Client: The site on this PRD domain-containing protein from Bacillaceae mixes greasy helical surface with charged and polar side chains. How does a binder cover the one while accommodating the other?

The target is: MDASLKERIDLLHNTNQINDDIFHRLPDIFEKVEKFLDVKLTEENAGSFASHISVALQRISEKKAVTEIAAELETVIEKNPDFYQYAKQLLSENSGDVDINAEAAFITLYFCLLTGRENE

The starting design, a 93-residue minibinder, is: QEKEKKKEELIEKLKKLIEEFKEQFIKLVKALYKILPGDEKKKKKKRKKKKDDTEDEEREKEERLFKRLLKVFDKFFKADMNFFEENVEKFLQ

Modelled complex:
């Protein structure tokens, strides 16, 4: 894990923004994302993503997931079904019965940004 | 005393992170704009006839597009910001 991303995640944990379970899962999650997208995650390209997915996982654990998918996000997931499926797999590992589809749709947009696919 | 100073230092770092997070949402709006097809993408000025009479119309179209894109992020941005605010309050207690 990038050292600056680790500092960011440590800060979120030390300020009670994420619980211990999420904190300990994040390094593996980032590694999985790096392998799936074939990118290196750094503070510069992924600081916002790291903060968002951390807080999204915490929302899911508290059963406070966002559930509305805007029409524009439906377009994103229709154009990027592989990213959307993978985002759902990542978020579902600890979601129980929580509807994670909207959260995954937004993560799909981050995947597009991380890979530059939005330029296609 | 040392605990209180450490707590204040962590909160200042978190506030800085939150401000950077707000700025980075602009990158997401731009990415969504590039992904969207059709009329939204046509904002790139392929207009050959509208140059001389429609500056207010172009501004209004840009404002409507911006408001639509902000609606996409409104749920997620508010969810993230509300979550930070609630947990900062718990942390300070």
């Amino acid at each position: 894990m990038d050292a600056s991303l680790k500092e960011r995640i440590d800060l979120l944990h030390n300020t009670n923004q994420i619980n211990d379970d999420i904190f300990h899962r994040l390094p593996d999650i980032f590694e999985k994302v790096e392998k799936f997208l074939d990118v290196k995650l750094t503070e510069e390209n992924a600081g916002s993503f790291a903060s968002h997915i951390s807080v999204a996982l915490q929302r899911i654990s508290e059963k406070k997931a966002v559930t509305e998918i805007a029409a524009e996000l439906e377009t994103v997931i229709e154009k990027n079904p592989d990213f959307y499926q993978y985002a759902k797999q990542l978020l579902s590992e600890n979601s129980g019965d929580v509807d994670i589809n909207a959260e995954a749709a937004f993560i799909t947009l981050y995947f597009c940004l991380l890979t530059g696919r939005e330029n296609e | 005393q040392e605990k209180e100073k450490k707590k204040e230092e962590l909160i200042e770092k978190l506030k800085k992170l939150i401000e950077e997070f707000k700025e980075q949402f602009i990158k997401l709006v731009k990415a969504l704009y590039k992904i969207l097809p059709g009329d939204e993408k046509k904002k790139k000025k392929k207009r050959k006839k509208k140059k001389d009479d429609t500056e207010d119309e172009e501004r209004e179209k840009e404002e409507r597009l911006f408001k639509r894109l902000l609606k996409v992020f409104d749920k997620f941005f508010k969810a993230d910001m509300n979550f930070f605010e609630e947990n900062v309050e718990k942390f300070l207690q």

Consultant: It uses its first and third helices. Binder L28, L32, F73 and F76 meet a hydrophobic patch around target F106 and L109, while binder F83 and F84 lie on target V55. Binder E20, R68 and D80 form salt bridges with target R8, E72 and R59. All structures and effects on binding here are computational predictions, not measurements.

Client: What does I11V/A31R do to the binder's first helix?

Consultant: The mutant scores level with the start, which remains the running best. Position 11 has no steady target contact with either side chain. Binder A31 touches target E118, but the arginine reaches target L113 instead of forming a salt bridge. Binder L28 also loses target F106 and L109.

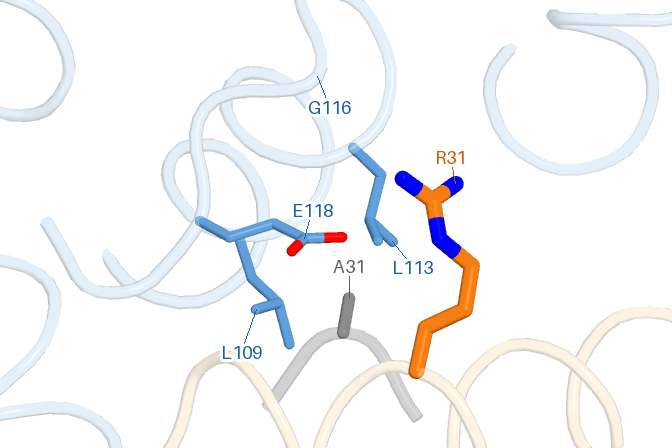
Binder change A31R is shown near target L113 and E118, with the old side chain gray, the new one orange and target residues blue. Dashes in these pictures mark polar contacts in a single prediction; the description keeps to bonds found in a majority of the models.

Client: And L36T, in the loop after that helix?

Consultant: It scores below the running best. Binder L36 rests against target E72 and T75, whereas the threonine mutant cannot be placed reliably. Leucine probably covers the carbon portions of those side chains in a way that shorter, more polar threonine cannot.

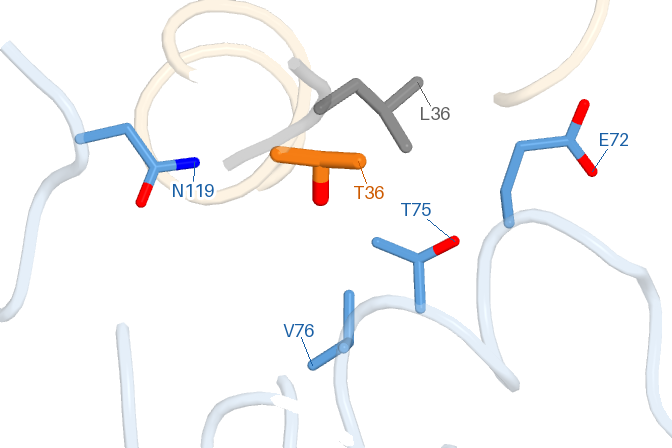
Binder L36T is shown with target E72, T75 and V76.

Client: What about F83R/F84I in the third helix?

Consultant: It ties with the running best and is not kept. Binder R83 retains phenylalanine's contacts with target V55 and Q58 and makes a salt bridge with target E62. Binder I84 gives up target V55 but hydrogen-bonds through its backbone to target Q17. The new polar contacts may merely offset lost packing.

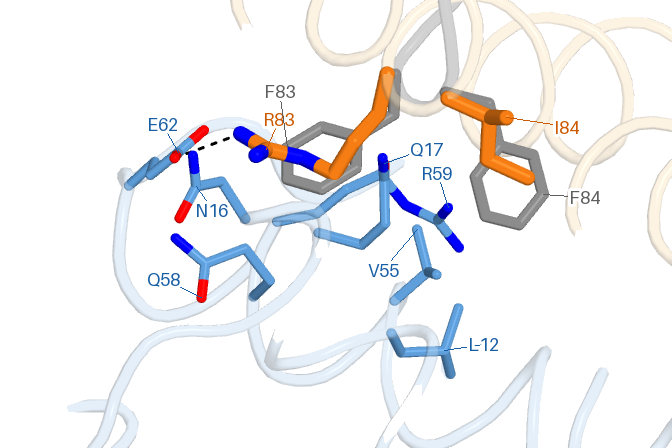
Binder F83R/F84I is shown with target Q17, V55, Q58 and E62.

Client: How does L32M fare?

Consultant: The score hardly moves, so leucine stays. Binder L32 touches target E72 and L109, and the longer, flexible methionine adds target L73 and V76. Either hydrophobic side chain seems adequate here.

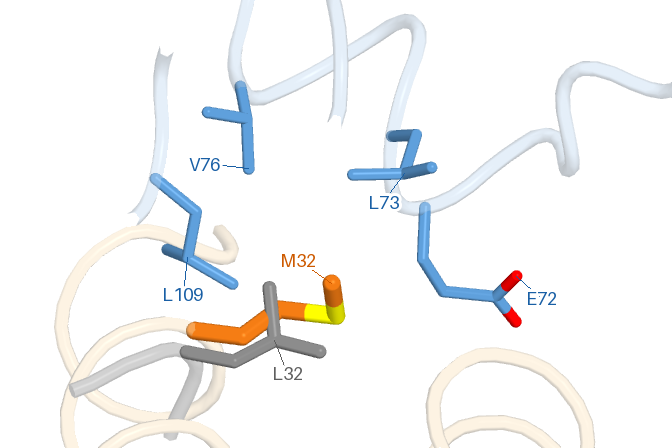
Binder L32M is shown with target E72, L73, V76 and L109.

Client: Suppose the binder takes F25M/L36S?

Consultant: That mutant scores below the running best, with no dependable placement. Binder F25 only grazes target F106 and Y110, while serine removes the leucine that lies on target E72 and T75. Given the threonine result, I suspect position 36, although F25M may contribute.

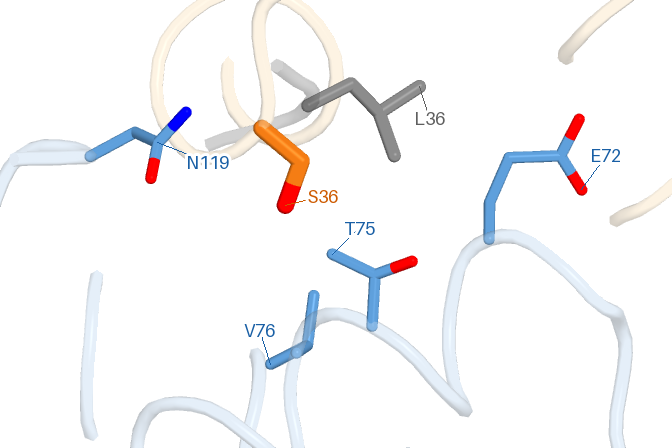
Binder L36S is shown with target E72, T75 and V76.

Client: What happens with K13I/F73Y?

Consultant: It falls far below the running best, and its position on the target is uncertain. In the running best, binder K13 lies against target L11, and binder F73 against target F106 and L109. Burying a tyrosine hydroxyl in that greasy patch could be costly, but the effect cannot be separated from K13I.

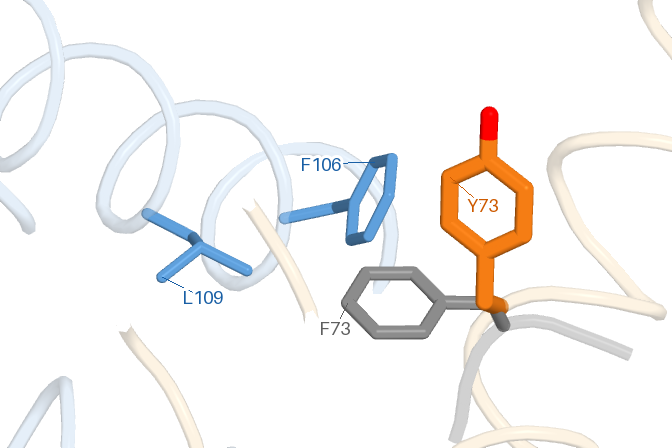
Binder F73Y is shown with target F106 and L109.

Client: And L14V/P37V?

Consultant: It scores about the same and is set aside. Binder L14 touches target T15 and Q17, while the smaller valine touches target L11 and T15. In the loop, valine loses binder P37's contacts with target T75 and K79, which suggests those are dispensable.

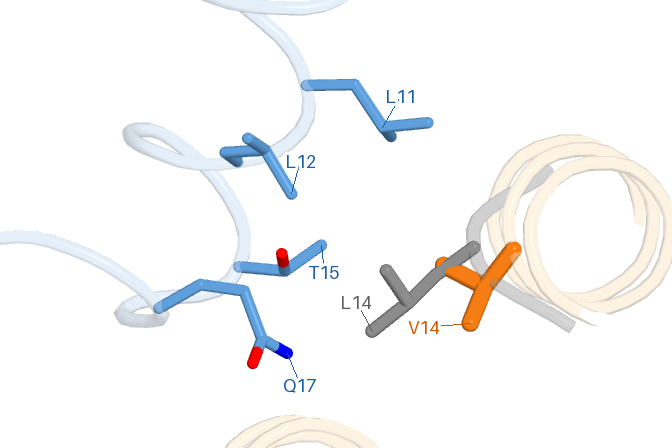
Binder L14V is shown with target L11, T15 and Q17.

Client: What does F83H do?

Consultant: It scores above the start and becomes the running best. Histidine keeps a flat ring against target V55 and Q58, gives up target E62, and hydrogen-bonds to the backbone of target Q17. A compact polar ring plausibly suits this partly polar surface. Arginine here brings no net gain when paired with F84I, so polarity alone may not suffice.

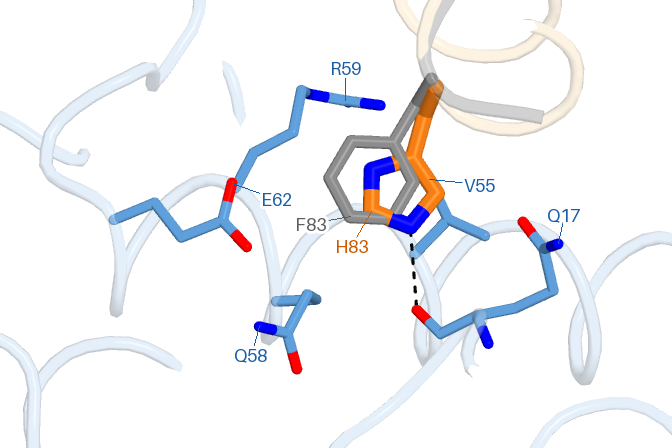
Binder F83H is shown with target Q17, V55, Q58 and E62.

Client: With H83 in place, how about L10I/I35F?

Consultant: The pair lands below the running best. Binder position 10 goes from resting on target L11 to only brushing it and target T15. Binder F35 keeps isoleucine's contacts with target V76, C112 and E118 and its backbone hydrogen bond to target K79, and adds packing on target K79 and N80. The contacts do not clearly explain the drop.

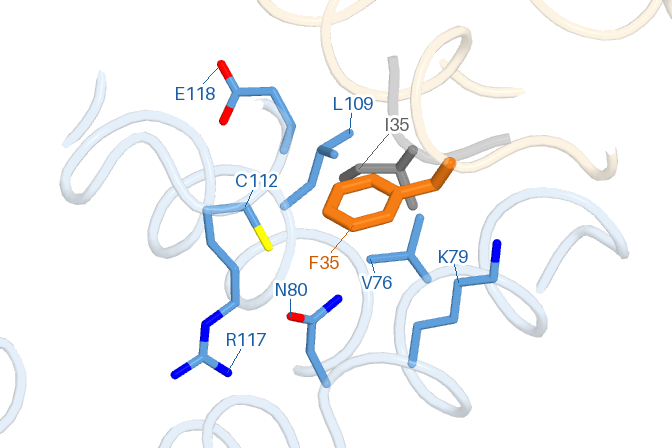
Binder I35F is shown with target V76, K79, N80, C112 and E118.

Client: What comes of L28K/A79G?

Consultant: It scores far below the running best and has no reliable bound arrangement. Binder L28 sits among target F106, L109 and Y110, where a lysine charge would be hard to bury. Glycine removes the methyl group that binder A79 sets against target R59 and may loosen the third helix. Either change could be responsible.

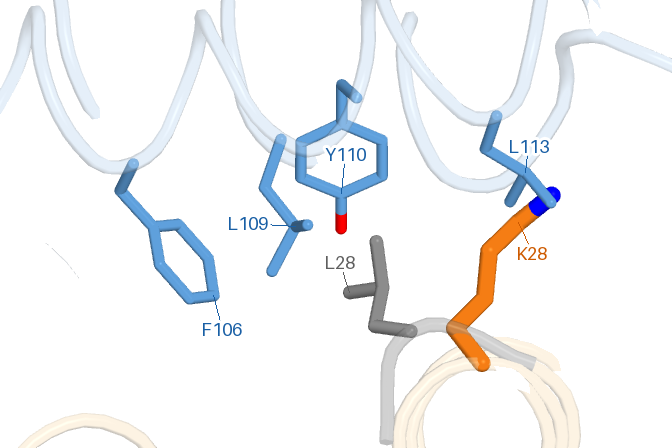
Binder L28K, with the mutant laid onto the earlier design's pose, is shown with target F106, L109, Y110 and L113.

Client: And L17I/F84Y?

Consultant: This mutant scores far above the running best and replaces it. Binder I17 keeps leucine's contact with target R8 and adds target L11. Binder Y84 lies on target Q17 and V55, as phenylalanine does. Elsewhere, binder L28 and A31 gain target L113, while binder F21 loses target S48 and H52. Tyrosine's hydroxyl may suit the polar surroundings, but no hydrogen bond appears, and neither change can take sole credit.

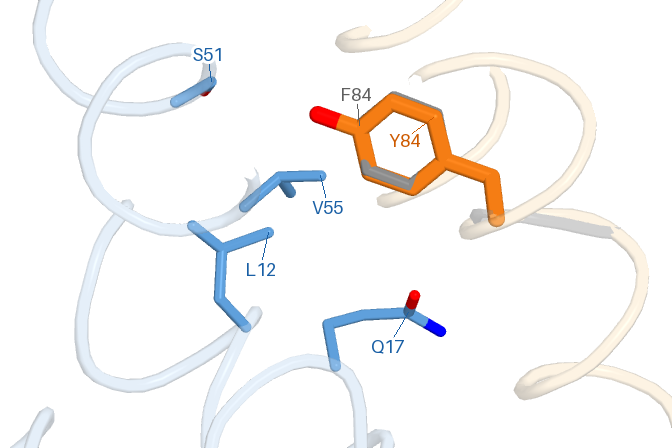
Binder F84Y is shown with target L12, Q17, S51 and V55.

Client: What if that tyrosine is changed, with Y84L?

Consultant: The score drops far below the running best, so tyrosine stays. Leucine keeps target Q17 but loses target V55, and binder L28 loses target F106. An aromatic ring probably bridges Q17 and V55 more effectively. Yet isoleucine also loses V55 and is tolerated alongside F83R, so the need for a ring may depend on its neighbors.

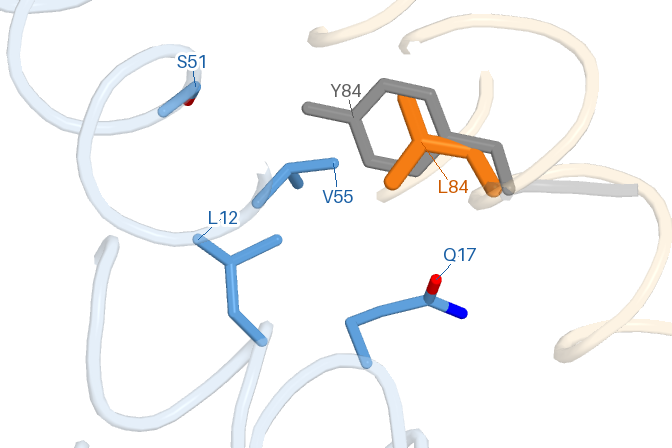
Binder Y84L is shown with target L12, Q17, S51 and V55.

Client: How does A31K/F76N compare?

Consultant: It comes in below the running best. Binder K31 keeps alanine's contact with target L113, trades target E118 for L109 and C112, and hydrogen-bonds to the backbone of target R117. Binder F76 spans target V66, L73, A102, E103 and F106, of which asparagine keeps only F106. Losing that broad, largely hydrophobic contact is the likelier cause.

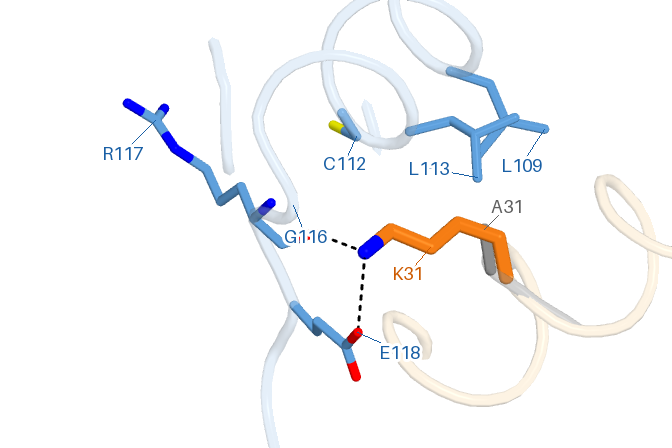
Binder A31K is shown with target L109, C112, L113, R117 and E118.

Client: What about F21Q/F73V?

Consultant: It scores above the running best and is carried forward. At this stage binder F21 only skims target S48 and Y110, and glutamine lightly touches target S48, S51 and H52. Binder V73 keeps target F106 but loses L109, which binder L32 now contacts. Binder D80 gains packing on target H52. Glutamine may suit its polar neighbors, and valine may let the helices settle, but their contributions cannot be separated.

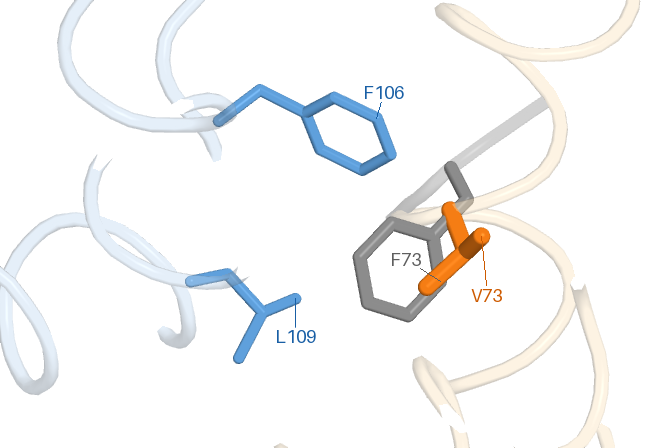
Binder F73V is shown with target F106 and L109.

Client: And E20D/A31K?

Consultant: It scores on a par with the running best and is not adopted. Binder D20 keeps the salt bridge to target R8 without glutamate's close approach to the like charge of target E43. Binder K31 again leaves target E118 for L109, C112, L113 and the R117 backbone, while binder K34 loses its hydrogen bond to target N119. Lysine's apparent tolerance here strengthens the suspicion that F76N causes the earlier drop.

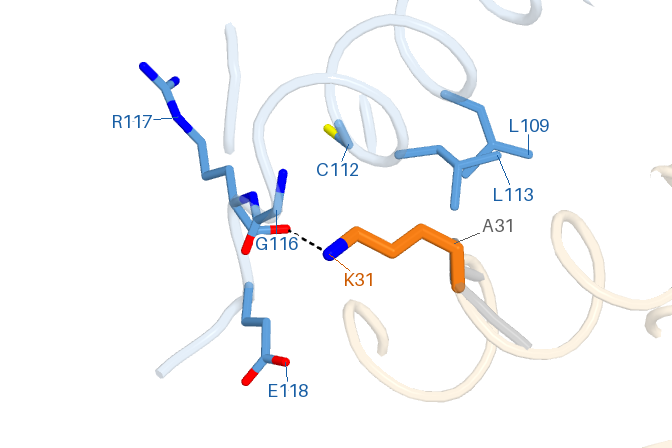
Binder A31K is shown with target L109, C112, L113 and R117.

Client: What does K34M/V73L give?

Consultant: The score is essentially unchanged, and the running best stands. Binder M34 still touches target E118 but cannot make lysine's hydrogen bond to target N119. Leucine at binder position 73 keeps target F106 and adds target L73 and L109, while binder D80 loses its packing on target H52. Again, wider contact brings no net predicted gain.

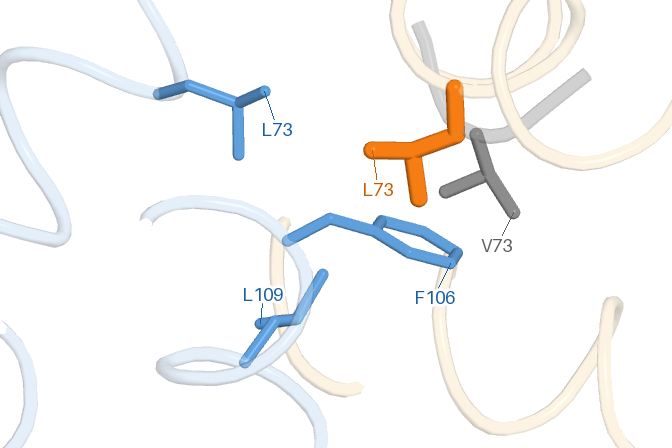
Binder V73L is shown with target L73, F106 and L109.

Client: Which design is best overall?

Consultant: The one carrying L17I/F21Q/F73V/F83H/F84Y. It scores far above the start, and its interface is predicted with confidence.

Its sequence is: QEKEKKKEELIEKLKKIIEEQKEQFIKLVKALYKILPGDEKKKKKKRKKKKDDTEDEEREKEERLFKRLLKVVDKFFKADMNHYEENVEKFLQ

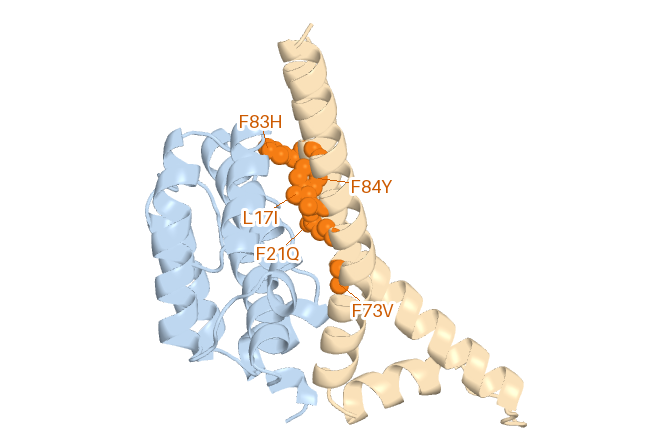
The whole final complex is shown with the target pale blue, the binder pale orange and side chains that differ from the start as orange spheres.

Client: So what does this target want from a binder?

Consultant: The predictions favor hydrophobic cover around target F106 and L109: leucine at binder 28, leucine or methionine at 32, phenylalanine at 76, and a nonpolar side chain at 73, where valine or leucine serves. They also favor binder L36 against target E72 and T75, with I35 retained beside it.

Near target Q17 and V55, they favor rings with polar groups, binder H83 and Y84. The best design also has binder I17 against target R8 and L11, Q21 by the polar surface, and salt bridges from binder E20, R68 and D80 to target R8, E72 and R59. Binder positions 31, 34 and 37 appear more forgiving.

The clearest changes to avoid are threonine at binder 36 and leucine in place of Y84. Lysine at 28, serine at 36, tyrosine at 73, asparagine at 76 and phenylalanine at 35 are also suspect, although each is seen only alongside another change.